Biochemist: The binder covers a patch of beta strands and neighbouring loops on an alkaline metalloendoprotease from Gammaproteobacteria, possibly a single domain of the enzyme.

The target sequence is: MFVFGASSDSNRAGQDTIRDFVSGQDKIDVSAISTLSALQFVNAFSGHAGEAILNYNQSSNLGSLAIDFTGQGAGEFLVGTVGQAFAADIIV

The starting design, a 91-residue minibinder, is: SHRVLKKLKKELGLDWDKMSADEAISKLANIVDTFEREKLVSKEALKLIEKGISIIEKLILKYADEKGPSAKFWALFSRLSQQKNIAEAAQ

This is the structural model for those sequences.
């Protein structure tokens, strides 16, 4: 269980990398900073609040989760993973 | 344009291991900015994007214990991965 606190500070720094992420065992919990009921997973940000991007490269086993909580289009929340995370692993 | 892709290919062929972290970050940021600005989505662009991601991944691993550089390489990884998604969707 990897829990992220409120505010812009948590989306810039606190969890740069989650090592040894195991889908089905580990969760990424952003419920403390989200006012949204759900995320919309997309391939690129469009400026709508609540968009999230999950990327994973199998050759390196590296991935990332970026979330645009405010609709500014930047994905200010960012965490890297070693191991693949899926949408079901994210608690909003 | 074809000329932009040729310049990107040359820059991606640099010896990244011999650069400082700051120099690598600056050059990669300019490369990623160019992919984003020029909206490069061709098959050649996709191959160069994949090469850039591989370079960034190696630098993430190289600087894993240096929080400042590591965070910047992760941000570049995320940005370039978005360009990969866009280029793949354009195929």
């Amino acid at each position: 269980m990897f829990v992220f606190g409120a505010s812009s500070d948590s989306n810039r720094a606190g969890q740069d990398t989650i090592r040894d992420f195991v889908s089905g065992q580990d969760k990424i919990d952003v419920s403390a900073i989200s006012t949204l009921s759900a995320l919309q997973f997309v391939n690129a940000f469009s400026g709508h609040a609540g968009e999230a991007i999950l990327n994973y490269n199998q050759s390196s086993n590296l991935g990332s989760l970026a979330i645009d909580f405010t609709g500014q289009g930047a994905g200010e929340f960012l965490v890297g993973t070693v191991g693949q995370a899926f949408a079901a692993d994210i608690i909003v | 344009s074809h000329r932009v892709l040729k310049k990107l290919k040359k820059e991606l062929g640099l010896d990244w291991d011999k650069m400082s972290a700051d120099e690598a970050i600056s050059k990669l940021a300019n490369i990623v900015d160019t992919f984003e600005r020029e909206k490069l989505v061709s098959k050649e662009a996709l191959k160069l994007i994949e090469k850039g991601i591989s370079i960034i991944e190696k630098l993430i691993l190289k600087y894993a214990d240096e929080k400042g550089p590591s965070a910047k390489f992760w941000a570049l990884f995320s940005r370039l991965s978005q360009q990969k998604n866009i280029a793949e969707a354009a195929q």

How do they meet?

Structural biologist: Every structure and binding outcome here is computed, and none is measured. The binder's fourth helix lies across the patch, with Trp74 and Phe77 against the target's Leu62 and its neighbours. Glu57 and Ile60 reach in from the third helix.

Biochemist: Does S78N impair binding?

Structural biologist: No, it improves predicted binding and becomes the current lead. Like the serine, the binder's Asn78 rests against the target's Leu78. Trp74 gains contact with target Gly63, while Ile60 and Phe77 lose touch with target Leu62. These shifts don't clearly explain the gain.

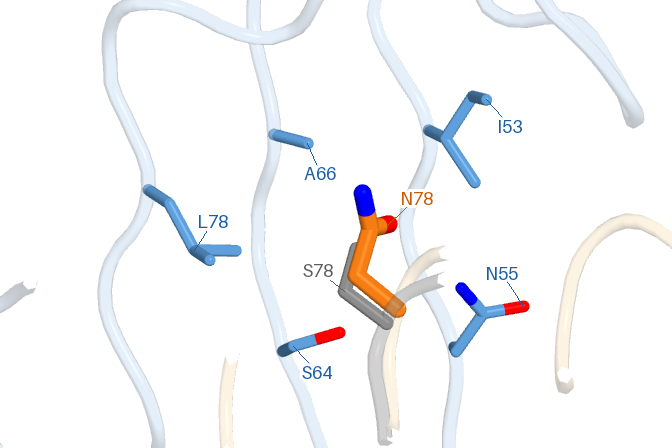
S78N, with the old side chain in gray, the new one in orange, and target residues including Asn55, Ser64 and Leu78 in blue. Dashes in these pictures mark polar contacts in a single prediction; the discussion ignores those that don't recur across predictions.

Biochemist: Tell me if L61Y with S81H compromises binding.

Structural biologist: It doesn't; the pair is predicted to strengthen it, and both carry forward. On the third helix, Leu61 has no lasting contact, whereas Tyr61 hydrogen-bonds to the backbone of target Ser60 and lies against Leu62. His81 meets target Asn55, as the serine does. The binder's Ile60 and Phe77 regain Leu62, and its Ala71 backbone bonds to target Asp16. Neither substitution can be credited alone.

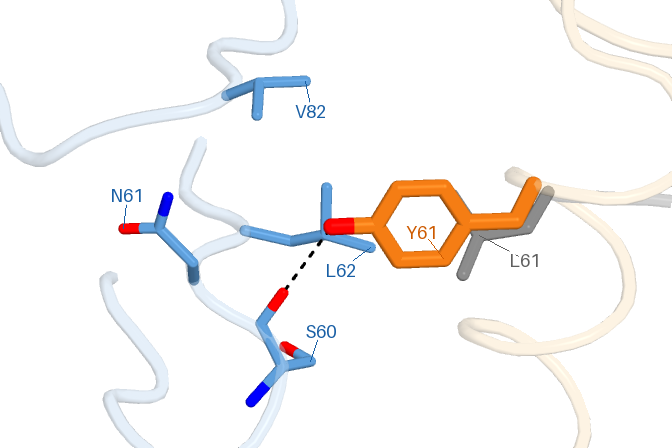
L61Y beside target Ser60, Asn61, Leu62 and Val82.

Biochemist: Will A75Y let the binder engage the target more strongly?

Structural biologist: No, far less strongly, by prediction. Ala75, on the fourth helix, only grazes target Leu78. Tyrosine presses against it and hydrogen-bonds to target Arg12, but Trp74 loses target Gly63 and Ser64, and Ala71 loses its bond to Asp16. The bulky ring may unseat the neighbouring tryptophan.

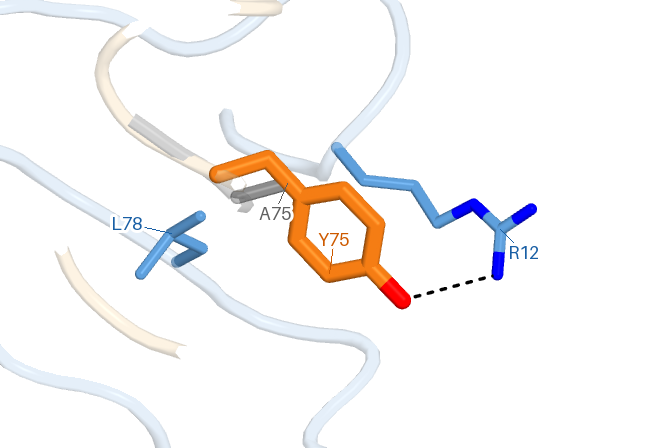
A75Y with target Arg12 and Leu78.

Biochemist: What's the likely effect of I53T with K67Q?

Structural biologist: Likely a large loss in predicted binding. Binder position 53, on the third helix, skims target Asn57 either way. Lys67 hardly reaches target Asp16, while Gln67 bonds to the Gly14 backbone. Farther along, the binder's Asn85 loses its hydrogen bond to target Asn55. The contacts don't explain so large a drop, or which substitution causes it.

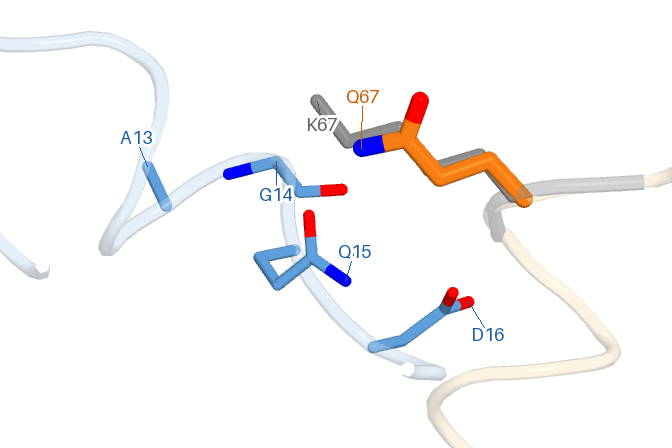
K67Q near target Gly14, Gln15 and Asp16.

Biochemist: Would E57V tighten or loosen the grip on the target?

Structural biologist: Loosen it, the predictions say. The binder's Glu57 hydrogen-bonds to target Asn57 and Ser60. Valine still touches Ser60 and Leu62, but its side chain can make neither bond. New hydrogen bonds from the binder's Ser70 and Asn78 apparently don't compensate, suggesting that this polar edge needs a polar partner.

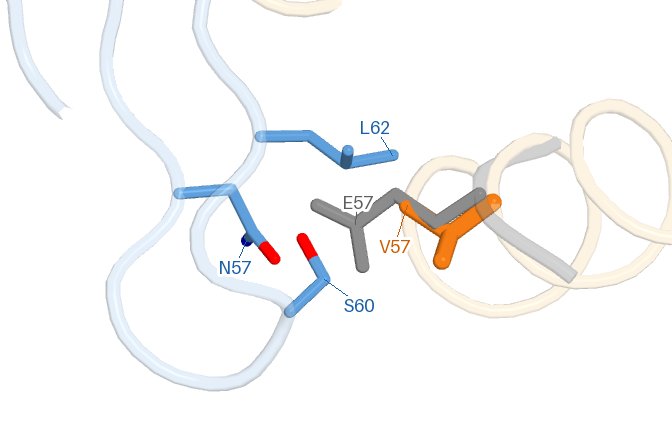
E57V facing target Asn57, Ser60 and Leu62.

Biochemist: Does F77W with Q82A impair binding?

Structural biologist: Yes, predicted binding is severely impaired. Trp77 keeps the phenylalanine's contacts with target Leu62, Gly63 and Ser64, and adds Asn55. Ala82 gives up the glutamine's contacts with target Ala44 and Ile53 and its bond to the Phe45 backbone. The binder's Asn85 also loses its bond to target Asn43. That end of the helix may come loose, though the larger ring could share the blame.

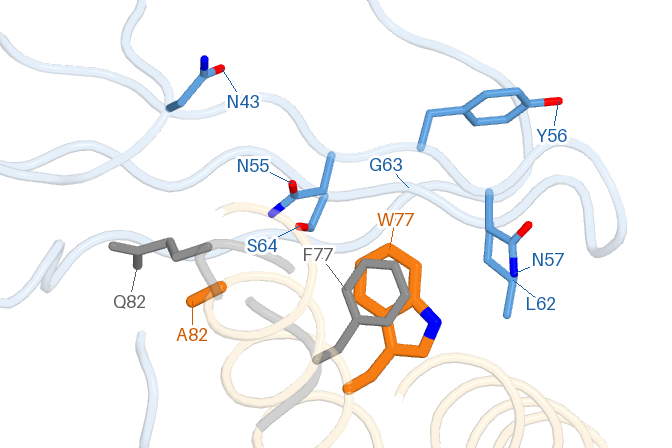
F77W and Q82A, with target residues including Asn43, Asn55, Leu62 and Ser64.

Biochemist: Tell me if A64I compromises binding.

Structural biologist: It doesn't; modelled binding strengthens, and this variant is now the current lead. The binder's Ala64, in the loop before the fourth helix, offers just a backbone hydrogen bond to target Arg19. Isoleucine keeps it and nestles against Thr17 and Arg19, probably covering the nonpolar parts of their side chains.

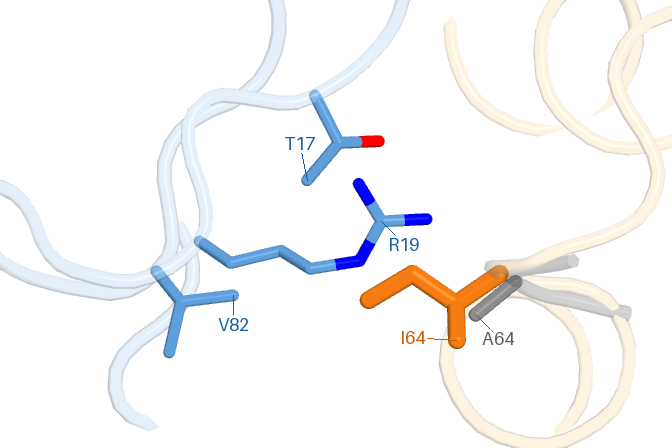
A64I beside target Thr17, Arg19 and Val82.

Biochemist: Will Y61M let the binder engage the target more strongly?

Structural biologist: No, about as strongly in the model, so Tyr61 stays. Methionine keeps contact with target Leu62 but drops the bond to Ser60. The binder's Ile60 also loses Leu62, and Ile64 its bond to Arg19. The tyrosine's hydrogen bond seems dispensable.

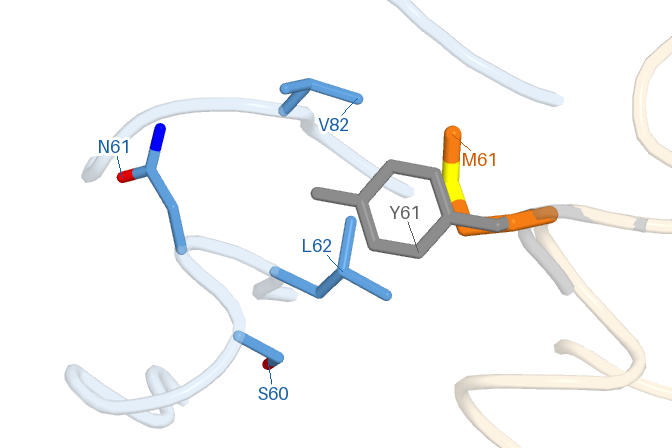
Y61M with target Ser60, Asn61, Leu62 and Val82.

Biochemist: What's the likely effect of Y61R?

Structural biologist: Likely no real change in computed binding, and the current lead stands. Arginine reproduces both the bond to the target's Ser60 backbone and the contact with Leu62. Tyrosine, methionine and arginine may all serve because each is long enough to reach that leucine.

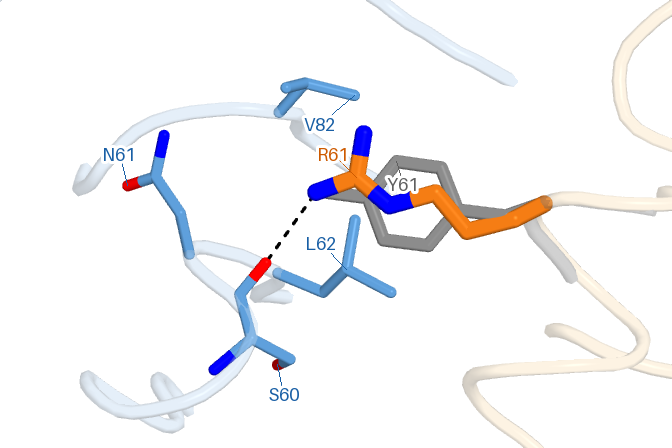
Y61R next to target Ser60, Asn61, Leu62 and Val82.

Biochemist: Would I64W tighten or loosen the grip?

Structural biologist: It is predicted to loosen it. Tryptophan keeps the isoleucine's contacts with target Thr17 and Arg19 and adds Val82, but the backbone bond to Arg19 goes. So does the salt bridge from the binder's Asp65 to Arg19, and Trp74 slips off target Gly63 and Ser64. The ring is probably too big for the loop to stay seated.

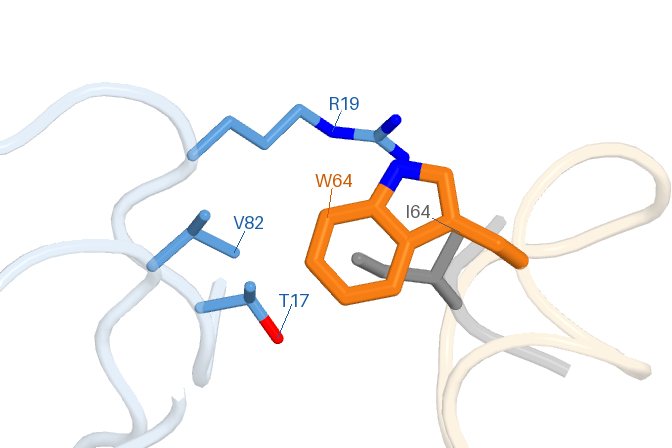
I64W with target Thr17, Arg19 and Val82.

Biochemist: Does W74M impair binding?

Structural biologist: Yes, predicted binding is badly impaired. Trp74 spans target Asp16, Thr17, Leu62, Gly63, Ser64 and Gly80, and hydrogen-bonds to Thr17. With methionine, the binder can't be placed reliably, so the new contacts are uncertain. A broad ring plausibly suits the flat surface that glycines leave, and methionine offers neither that shape nor the ring's hydrogen-bond donor.

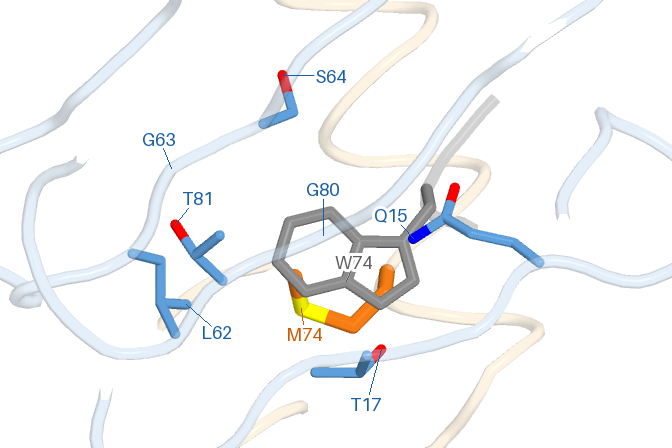
W74M among target residues including Thr17, Leu62, Gly63 and Gly80.

Biochemist: Tell me if A71W compromises binding.

Structural biologist: No, predicted binding is intact, though no better, so alanine stays. Early in the fourth helix, Ala71 just brushes target Asp16, while tryptophan leans on it. A charged aspartate probably offers the ring little reward.

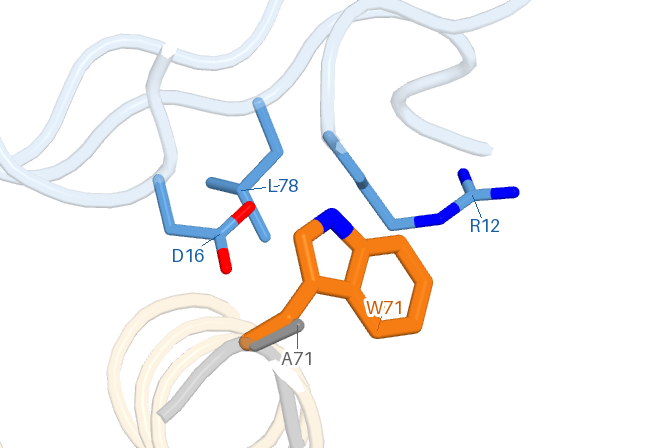
A71W near target Arg12, Asp16 and Leu78.

Biochemist: Will K67Y let the binder engage the target more strongly?

Structural biologist: No, it is expected to bind about as strongly, and isn't kept. Tyrosine lies along target Gly14, Gln15 and Asp16, which the lysine scarcely reaches, and the binder's His81 gains a bond to target Asn57. Covering more of this polar stretch seems to add little.

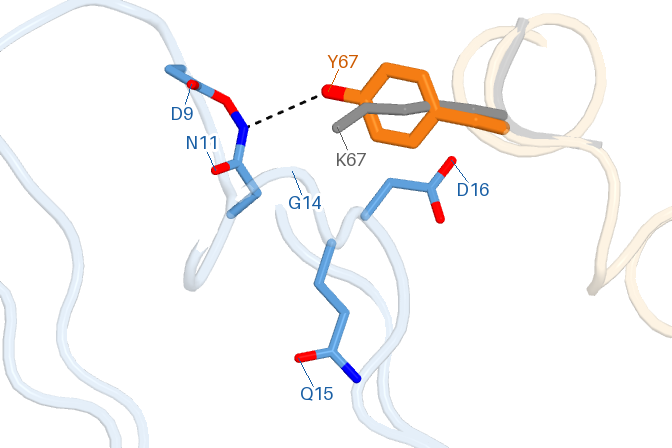
K67Y alongside target Gly14, Gln15 and Asp16.

Biochemist: What's the likely effect of H81N?

Structural biologist: Likely no real change in predicted binding, so His81 remains. Both side chains sit against target Asn55, although the binder's Glu57 now fits less closely against target Asn57. The histidine ring itself appears unnecessary.

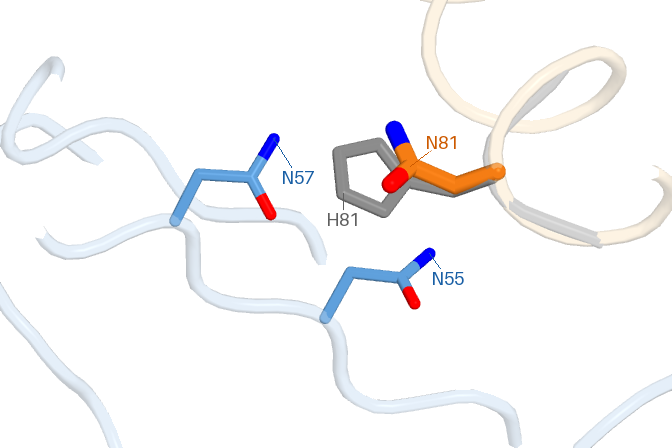
H81N with target Asn55 and Asn57.

Biochemist: Would A71L tighten or loosen the grip?

Structural biologist: Neither, according to the model, and the current lead holds. Leucine makes fuller contact with target Asp16 than alanine does but, like tryptophan, brings no benefit, perhaps because a greasy group is a poor match for a carboxylate.

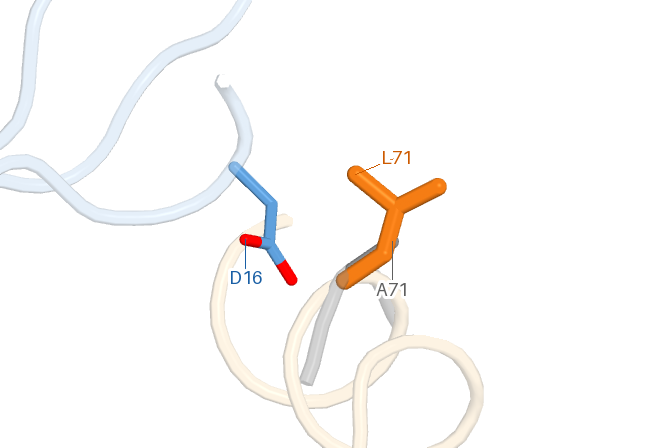
A71L beside target Asp16.

Biochemist: Does A71I impair binding?

Structural biologist: No; predicted binding is left intact, and alanine is again retained. Isoleucine makes no sustained contact, even with target Asp16, which alanine grazes. Whether this side chain touches the target seems to matter little.

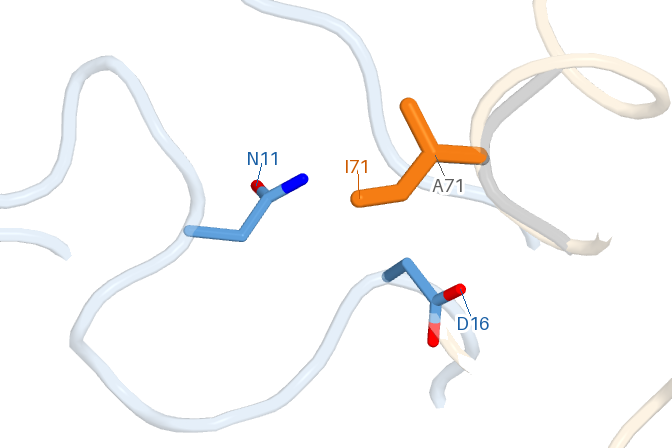
A71I near target Asn11 and Asp16.

Biochemist: Which design comes out best overall?

Structural biologist: The one carrying L61Y, A64I, S78N and S81H. It is predicted to bind far better than the starting design, and its interface is modelled with confidence.

Its sequence is: SHRVLKKLKKELGLDWDKMSADEAISKLANIVDTFEREKLVSKEALKLIEKGISIIEKLIYKYIDEKGPSAKFWALFNRLHQQKNIAEAAQ

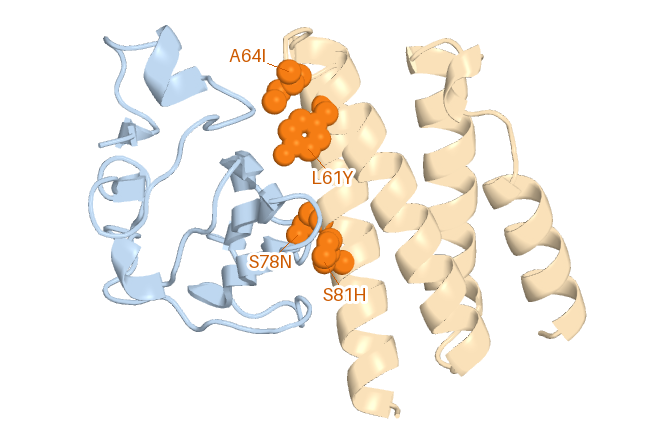
The final complex, with the target in pale blue, the binder in pale orange, and side chains that differ from the start as orange spheres.

Biochemist: So what does this target want from a binder?

Structural biologist: The predictions favor tryptophan at binder position 74, lying across the target's Thr17, Leu62, Gly63 and Gly80, with Phe77 beside it. They favor a medium-sized hydrophobic residue, isoleucine, at 64, next to Asp65 and its salt bridge to target Arg19. Around this core they favor polar partners: Glu57 for target Asn57 and Ser60, Asn78 over serine, and probably Gln82 and Asn85 for the backbone of the target loop around Ala44.

Binder position 61 accepts several long side chains against target Leu62, and 81 takes histidine or asparagine. Extra bulk at 67 or 71 brings no predicted gain. Avoid replacing Trp74 with a flexible chain, stripping Glu57 of its hydrogen bonds, or putting large rings at 64 or 75. The pairs I53T with K67Q and F77W with Q82A are also disfavored. Added contacts appear to help only when the existing core stays seated.